# Fitting a helical minibinder to the HyCI endopeptidase

A protein surface that mixes greasy and charged side chains sets a binder two tasks at once. It has to shield the hydrocarbon from water while leaving the polar groups with solvent or suitable partners. The site here, on the hydrogenase 3 maturation endopeptidase HyCI from a candidate division WOR-3 bacterium, is such a surface: helices bearing leucines and acidic residues, next to a loop containing two prolines.

The target sequence: MAEITPASDLKTVILTVGNWERGDDGVGTRIAELLKKRNRTRAIIFDAGVVPENYLGPVIDARPDRVLIVDACLFNGEPGEFRVFDRAEFGNLMVAGFSTHNPPLSLVADLIHAETGAEIYLLGIRPKTATGNQLSPAVQAALEEIVSFIESWVFSD

The starting design, a helical minibinder of 67 residues: DGMREFLRLGLRRVRELVAENSNQARLREMFPFMAQLSADPDLPPENRAIVDEILRVLRESRRRRAQ

Co-folded model of the target and the binder:
């Protein structure tokens, strides 16, 4: 069987944000670990932890067509649910993993877009907890589905 | 550091937005964050220089629009 070229040649960067010391706010870091371990996506994965601004240079240098930011995000839903948001929605979102010293998500996304032309999306995961050093059971149970969704999303255009 | 790189890109972006006379919501969003950084006594001097320049450009842009 001949190798099938992916339907999209789009280069995707995945930029995960998370604070493992704050319960479900650590979900982005855990997703980065699982994506790397499974090794089923061609996307470039940066696990930015609590310092996404340190990754603007590397993200820009990767010359992406798309950037998927992955972070805990408050929205109307049950813990462990996830949703993809576009840049128009970023100003209304409360995301985790950013401190008072981090730039706002919308500003980070604007700078990446301005430098690369890339479309910027957020995969927001609905958290239950913000304390402790482990994910809540609901978010933990969702990880396989989230990772599989990301792998499929990277393949599509 | 990473914040300095962010600030350098931010200054370039502010200059672009002002030159295009567009995206006023983005300019308004930047001001409170930069003002917060400027108020931080621990901001490194090289970062402070960039923040001050960003604020200068934002204030000048606001003044022109008010005239």
């Amino acid at each position: 069987m001949a190798e099938i070229t992916p339907a999209s040649d789009l280069k995707t960067v995945i930029l995960t944000v998370g604070n493992w010391e704050r319960g479900d706010d650590g979900v982005g870091t855990r997703i980065a670990e699982l994506l790397k371990k499974r090794n089923r996506t061609r996307a470039i994965i940066f696990d930015a932890g609590v310092v996404p601004e340190n990754y603007l240079g590397p993200v820009i240098d990767a010359r992406p067509d798309r950037v998927l930011i992955v972070d805990a995000c408050l929205f109307n839903g049950e813990p462990g649910e996830f949703r993809v948001f576009d840049r128009a929605e970023f100003g209304n979102l409360m995301v985790a993993g950013f401190s008072t010293h981090n730039p706002p998500l919308s500003l980070v996304a604007d700078l990446i877009h301005a430098e690369t032309g890339a479309e910027i999306y957020l995969l927001g995961i609905r958290p239950k907890t913000a304390t402790g050093n482990q994910l809540s059971p609901a978010v933990q149970a969702a990880l396989e589905e989230i990772v599989s969704f990301i792998e499929s999303w990277v393949f599509s255009d | 550091d990473g914040m300095r790189e962010f600030l350098r890109l931010g200054l370039r972006r502010v200059r672009e937005l002002v030159a295009e006379n567009s995206n006023q919501a983005r300019l308004r969003e930047m001001f409170p964050f930069m003002a917060q950084l400027s108020a931080d006594p621990d901001l490194p001097p090289e970062n402070r220089a960039i923040v001050d320049e960003i604020l200068r450009v934002l204030r000048e842009s606001r003044r022109r629009r008010a005239q």

All structures and binding effects here come from computer prediction, so they are plausible guesses and not measurements. Each variant is made from the working design, the best so far, and compared with it. Changes are always in the binder.

## Arg13Ala/Glu29Tyr

Arg13, on the binder's first helix, forms a salt bridge with the target's Asp110 and lies against its Leu111 and Ala114. Glu29, on the second helix, hydrogen-bonds to the target's Ser106. The variant ranks lower and is set aside. It cannot be placed reliably on the target, so its contacts are unknown, though alanine has neither arginine's charge nor its reach.

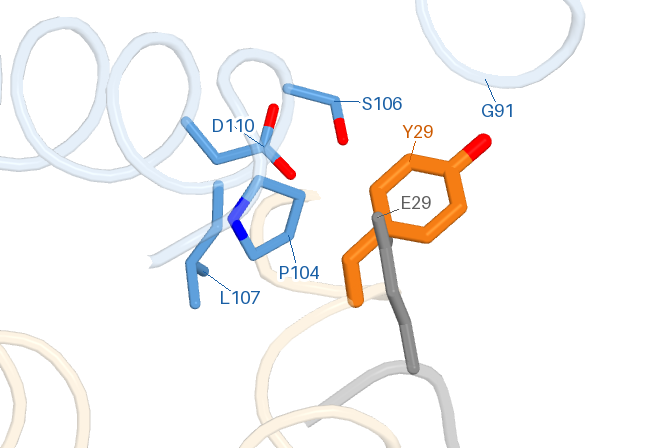
Glu29Tyr near the target's Pro104, Ser106 and Leu107, with the old side chain gray, the new one orange and target residues blue. Only one of the repeated predictions is pictured each time, with dashes for its possible hydrogen bonds; the text counts only contacts that most of the models share.

## Val57Ile

Val57 sits on the binder's third helix and makes no lasting contact with the target. With isoleucine here, the modelled interaction gets much stronger, and this becomes the working design. Ile57 also stays off the target, although the binder's Gln36 now rests against the target's Thr100. The contacts hardly explain so large a gain; perhaps the extra carbon improves packing within the binder.

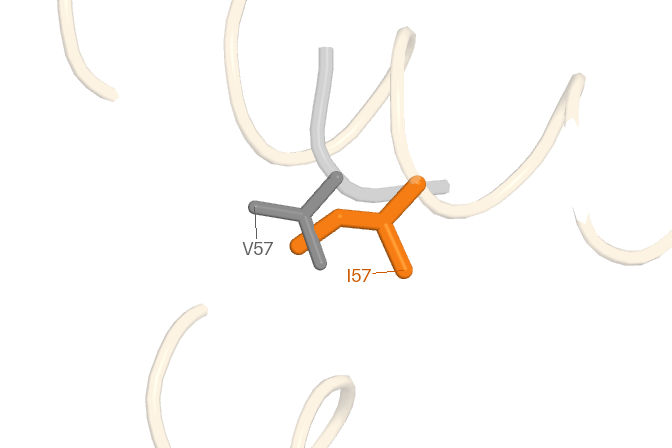
Val57Ile, with no target residue near enough to be drawn.

## Arg26Lys

Arg26, on the second helix, leans on the target's Asp110 and forms a salt bridge with it, but also lies near the target's positively charged Arg87. Lysine ranks about level, so the working design keeps arginine. Lys26 still touches Asp110 but has neither the bridge nor the close approach to Arg87. A lost attraction and a relieved repulsion may cancel.

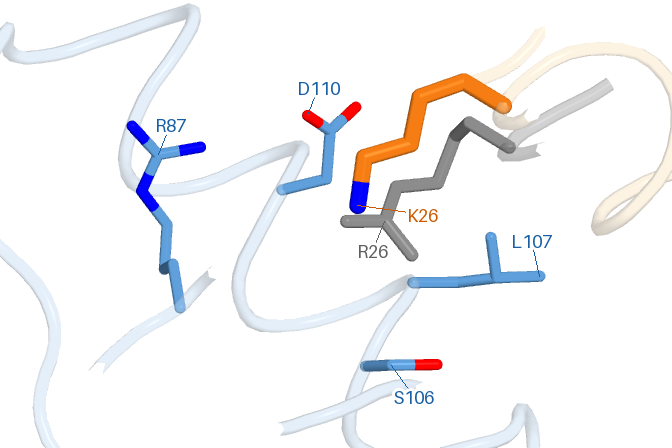
Arg26Lys beside the target's Arg87, Leu107 and Asp110.

## Met30Asp/Gln36Asn

On the second helix, Met30 covers the target's Leu107, while Gln36 touches the target's Thr100 and hydrogen-bonds to its backbone. The pair ranks far lower and is dropped. No dependable binding arrangement emerges. Aspartate is a poor neighbour for leucine, and asparagine may be too short to reach the backbone, so either could be responsible.

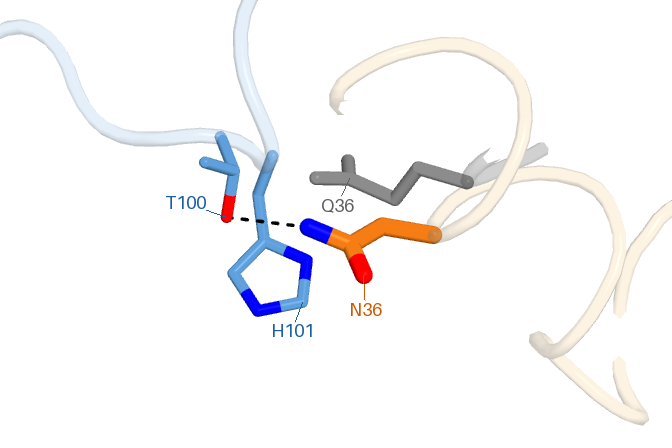
Gln36Asn near the target's Thr100 and His101.

## Asn23Asp/Arg26Gln

Asn23 lies in a binder loop without a regular target partner, and Arg26 bridges to the target's Asp110. The modelled interaction gets much weaker, and neither change is kept.

Asp23 remains out of contact, and Gln26 touches Asp110 without a salt bridge. The binder's Phe6 picks up the target's Glu53, but Met3 leaves the target's Pro103 and Gln36 leaves its Thr100. Both changes make the binder more negative, which may suit this acidic site poorly.

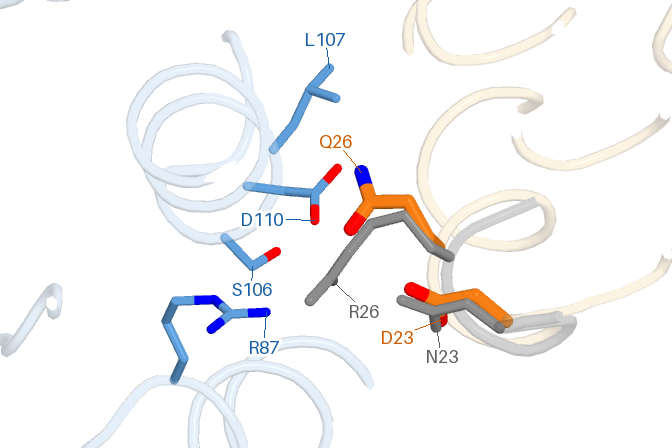
Arg26Gln and Asn23Asp, with the target's Arg87, Leu107 and Asp110.

## Gly10Leu

Gly10, on the first helix, only grazes the target's Leu111. Leucine in its place ranks far lower and is discarded. Leu10 does pack against Leu111, but the neighbouring Leu9 loses the target's Glu115. The bulky side chain probably nudges the helix out of position, so a new hydrophobic contact need not be a net gain.

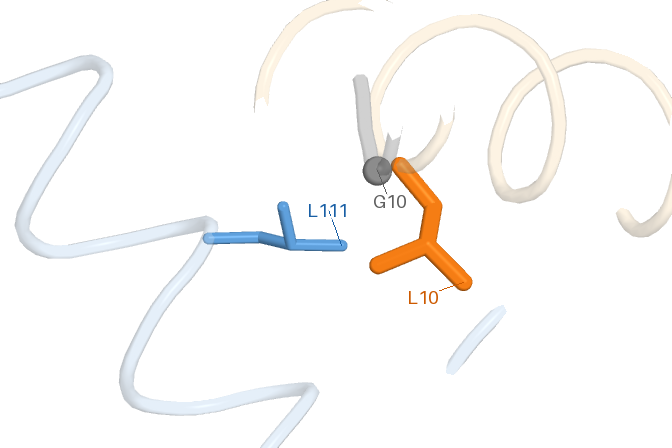
Gly10Leu next to the target's Leu111.

## Arg4His/Glu5Leu

Near the start of the first helix, Arg4 has no stable target contact, and Glu5 just brushes the target's Leu56 and Gly57. This variant ranks higher, and both changes enter the working design. His4 stays clear of the target, while Leu5 settles against Leu56. Replacing a carboxylate with hydrocarbon beside a leucine is a plausible cause, although His4 may also contribute.

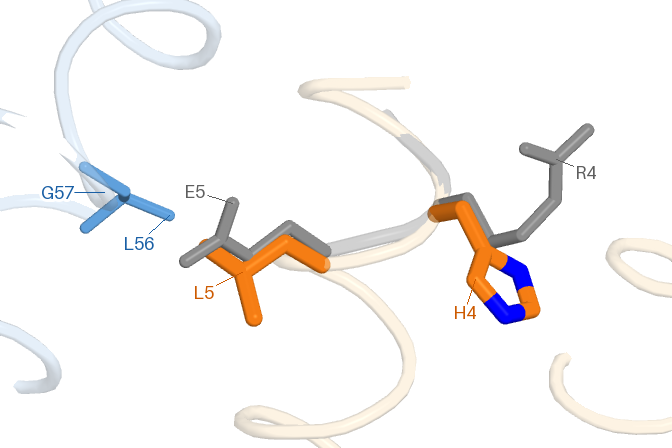
Glu5Leu and Arg4His, with the target's Leu56 and Gly57.

## Met3Leu/Gly10Ala

Met3 reaches from the first helix to the target's Pro103, and Gly10 skims the target's Leu111. The modelled interaction gets weaker, so the working design stands.

Leu3 only brushes the target's Glu53 and Asn54, and Ala10 gains no real hold on Leu111. The binder's Gln36 adds a hydrogen bond to the target's Asn102, but Leu5, Arg13 and Phe33 lose the target's Leu56, Ala114 and Pro104, respectively. Shorter reach at position 3 or crowding at 10 could shift the fit.

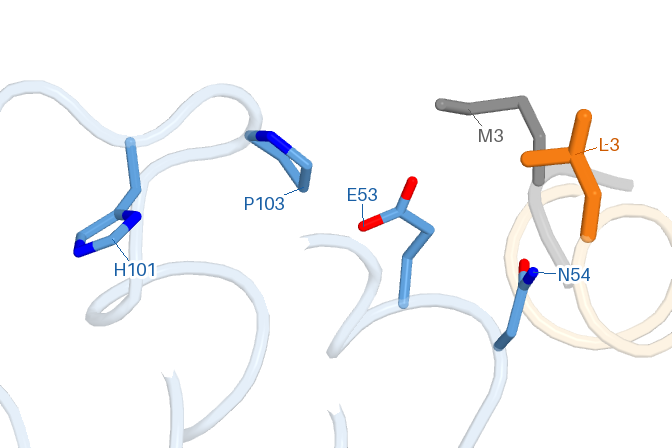
Met3Leu near the target's Glu53, Asn54 and Pro103.

## Arg13Ile/Gln36Leu

Hydrocarbon side chains replace Arg13, which pairs with the target's Asp110, and Gln36, which bonds to the backbone of the target's Thr100. The result ranks far lower and is abandoned. Its position on the target is uncertain, but neither new side chain can hydrogen-bond, which may leave those polar partners unsatisfied.

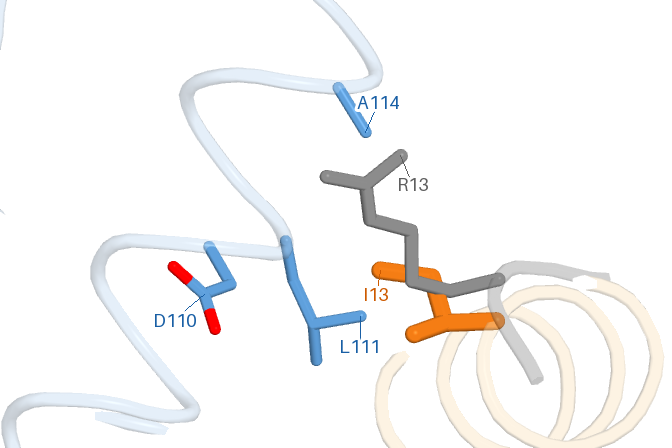
Arg13Ile with the target's Asp110, Leu111 and Ala114.

## Arg13Tyr/Phe33Trp

Arg13 spans the target's Asp110, Leu111 and Ala114, while Phe33, on the second helix, lies along the target's Asn102, Pro103 and Pro104. The variant ranks lower and is not kept.

Tyr13 hydrogen-bonds to Asp110 and touches it along with the target's Leu107 and Leu111, and Trp33 keeps the loop contacts. However, the salt bridge is gone, and the binder's Leu5 and Leu9 lose the target's Leu56 and Leu111. The larger rings may displace the first helix.

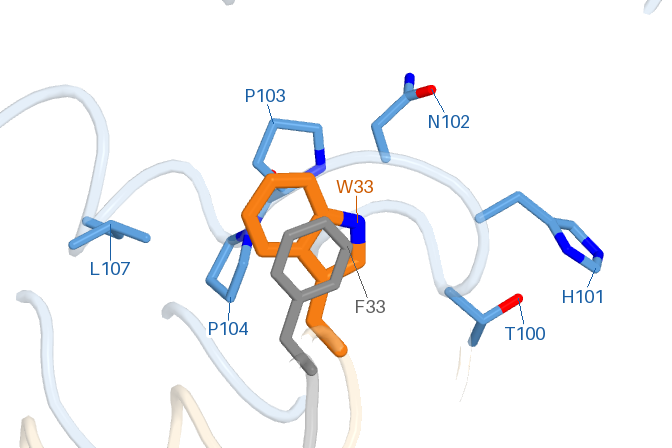
Phe33Trp against the target's Asn102, Pro103 and Pro104.

## Gly2Lys/Phe6Val

Gly2 lightly touches the target's Glu53 and Asn54. Phe6, a turn along the first helix, nestles among the target's Leu56, Pro103, Leu107, Val108 and Leu111. The modelled interaction gets much weaker, and the pair is rejected.

Lys2 reaches Asn54, but Val6 retains only Leu56, and the binder's Arg26 loses a contact with Leu107. Valine seems too small to fill this hydrophobic pocket, though the lysine may share the cost.

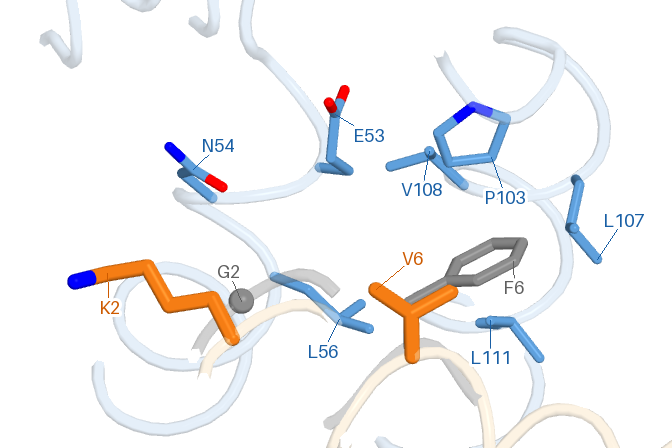
Phe6Val and Gly2Lys, with the target's Asn54, Leu56, Pro103, Leu107, Val108 and Leu111.

## Gly2Arg/Gln36Ser

Gly2 sits at the edge of the target's Glu53 and Asn54, and Gln36 holds the target's Thr100. Changing both ranks far lower, leaving the working design as it is. The prediction offers no trustworthy complex to inspect. Serine may fall short of Thr100, or arginine may crowd the tip of the first helix.

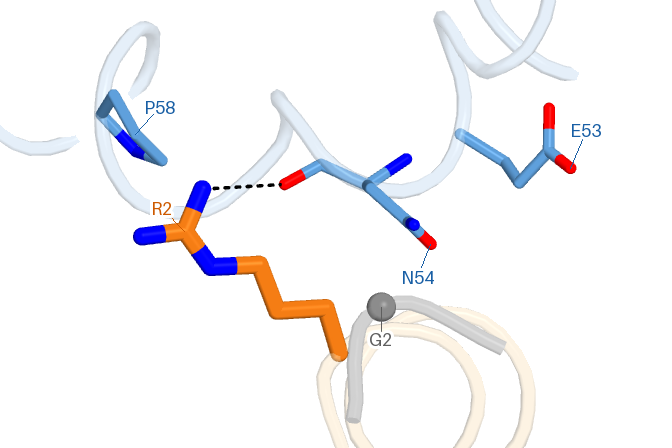
Gly2Arg near the target's Glu53, Asn54 and Pro58.

## Gly10Leu with His4 and Leu5

Gly10, still only grazing the target's Leu111, becomes leucine in the updated working design. The modelled interaction gets much weaker here too, and glycine stays.

Leu10 meets Leu111, and the backbone of the binder's Met3 gains a hydrogen bond to the target's Asn54. Meanwhile Leu5 loses the target's Leu56, Phe6 its Leu107, and Arg13 the bridge to its Asp110. Losses along the helix suggest that leucine acts as a wedge.

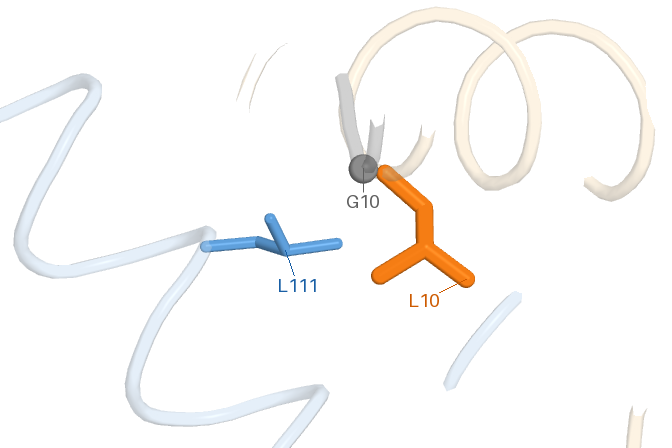
Gly10Leu facing the target's Leu111.

## Gly2Leu/Glu29Thr

Gly2 borders the target's Glu53 and Asn54, while Glu29 hydrogen-bonds to the target's Ser106 and now also rests on its Leu107. This combination ranks far lower and goes no further. With no reliable placement, the cause is unclear: threonine may not reach Ser106, and leucine may fit badly among polar neighbours.

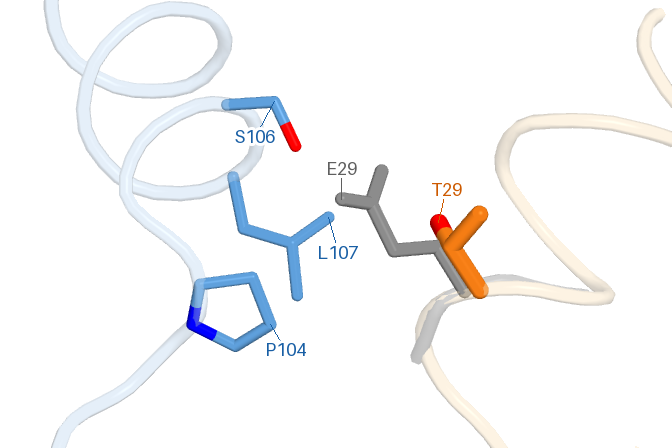
Glu29Thr, with the variant overlaid on the earlier design's pose, near the target's Pro104, Ser106 and Leu107.

## Arg26Lys/Pro32Ala

Arg26 now lies against the target's Leu107 and Asp110, bridging to the latter. Pro32, within the second helix, has no persistent target contact. The modelled interaction gets much stronger, and both changes join the working design.

Lys26 touches both residues without the bridge, Ala32 stays off the target, and the binder's Phe33 gains Leu107. Alanine restores a backbone hydrogen-bond donor that proline lacks, which may let the helix seat Phe33 better. Lysine alone made little difference earlier, pointing toward Ala32, but that was in a different background.

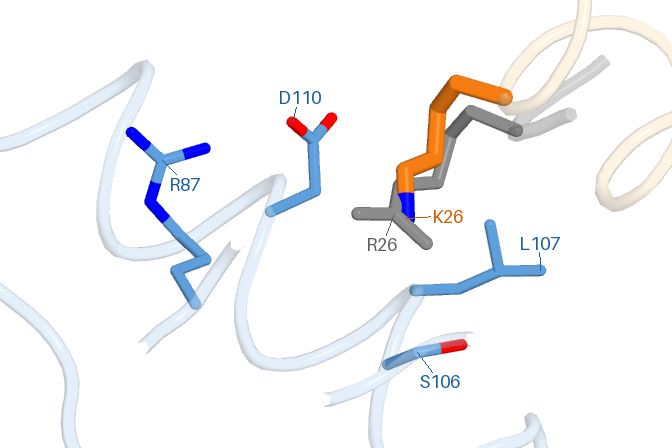
Arg26Lys with the target's Arg87, Ser106, Leu107 and Asp110.

## Leu9Phe/Arg13Met

Leu9, on the first helix, contacts the target's Leu56, Leu111 and Glu115, and Arg13 bridges to the target's Asp110. The variant ranks far lower and is not adopted.

Phe9 trades Leu56 for the target's Ile60, and Met13 touches Asp110 and Leu111 without a charge to offer. The binder's Lys26 takes up a bridge to Asp110, but leaves the target's Leu107 and approaches its Arg87. That substitute bridge apparently cannot offset the losses.

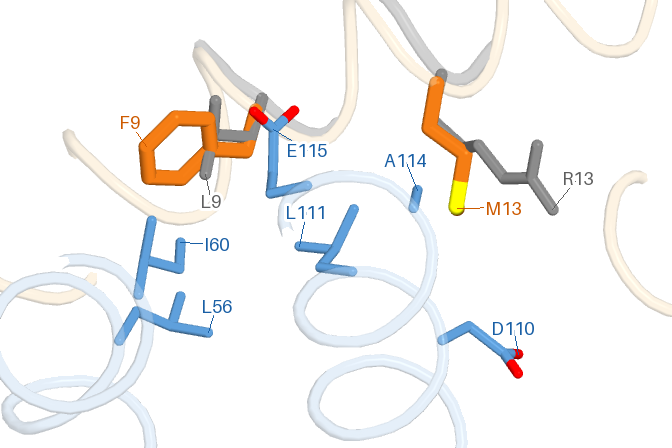
Leu9Phe and Arg13Met, with the target's Leu56, Ile60, Asp110, Leu111 and Glu115.

## Phe6Leu/Arg13Met

Phe6 fills the target's hydrophobic pocket, and Arg13 pairs with the target's Asp110. The modelled interaction gets weaker, so both original residues remain.

Leu6 keeps the target's Leu56, Pro103 and Leu111 but misses its Leu107 and Val108, and Met13 touches only Leu111. The binder's Lys26 again bridges to Asp110, while it and Glu29 leave Leu107, and Met3 moves from Pro103 to the target's Glu53. An underfilled pocket and the missing arginine could both matter.

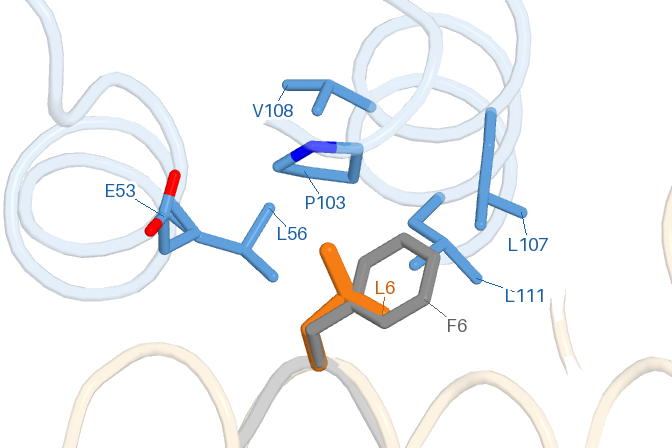
Phe6Leu among the target's Leu56, Pro103, Leu107, Val108 and Leu111.

## Gly2Tyr/Phe33Met

Gly2 is in slight contact with the target's Glu53 and Asn54, and Phe33 covers the target's Asn102, Pro103, Pro104 and Leu107. The pair ranks far lower and is left behind. No convincing complex is predicted. Methionine lacks the flat ring that suits proline surfaces, but tyrosine's bulk at position 2 is an equally possible cause.

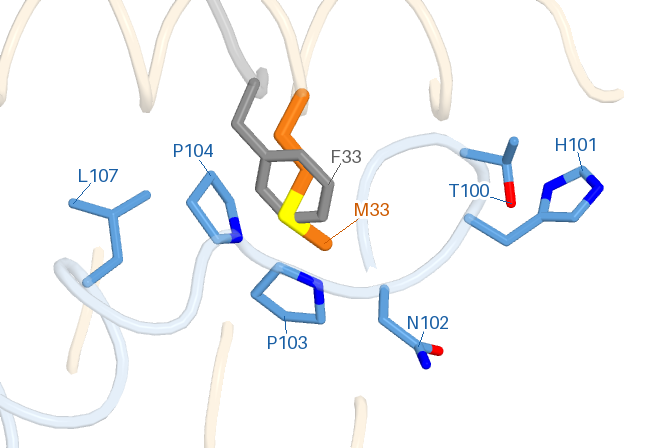
Phe33Met near the target's Asn102, Pro103, Pro104 and Leu107.

## What the predictions favor

The best design overall carries Arg4His/Glu5Leu/Arg26Lys/Pro32Ala/Val57Ile. It ranks far higher than the start, and its interface is confidently predicted.

The final sequence: DGMHLFLRLGLRRVRELVAENSNQAKLREMFAFMAQLSADPDLPPENRAIVDEILRILRESRRRRAQ

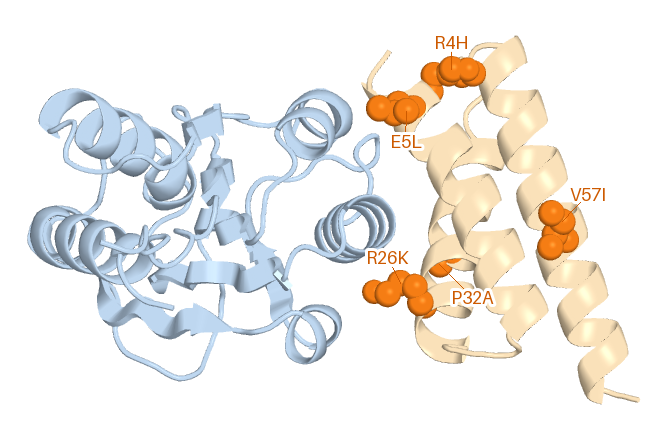
The whole final complex, with the target pale blue, the binder pale orange and the side chains that differ from the start as orange spheres.

The predictions favor a hydrophobic centre built on two phenylalanines. Phe6 fills the pocket lined by the target's Leu56, Pro103, Leu107, Val108 and Leu111, and Phe33 covers the target's loop from Asn102 to Pro104. The binder's Met3, Leu5, Leu9 and Met30 extend that cover. Away from the target, isoleucine is favored at binder position 57, and probably alanine over proline at 32.

At the rim, the models favor long polar side chains. The binder's Arg12 and Arg13 pair with the target's Glu115 and Asp110, with Lys26 also beside Asp110. Its Glu29, Gln36 and Asp40 hydrogen-bond to the target's Ser106, Thr100 backbone and His101, respectively.

The clearest thing to avoid is bulk at binder position 10, where leucine alone ranks far lower. Variants that enlarge Gly2, shrink Phe6, or replace Arg13, Glu29, Phe33 or Gln36 also rank lower, though always with a second change that may share the blame. In these models, HyCI favors a binder that fills its leucine-rich pocket, offers positive charge to Asp110 and Glu115, and keeps glycine where the first helix passes close.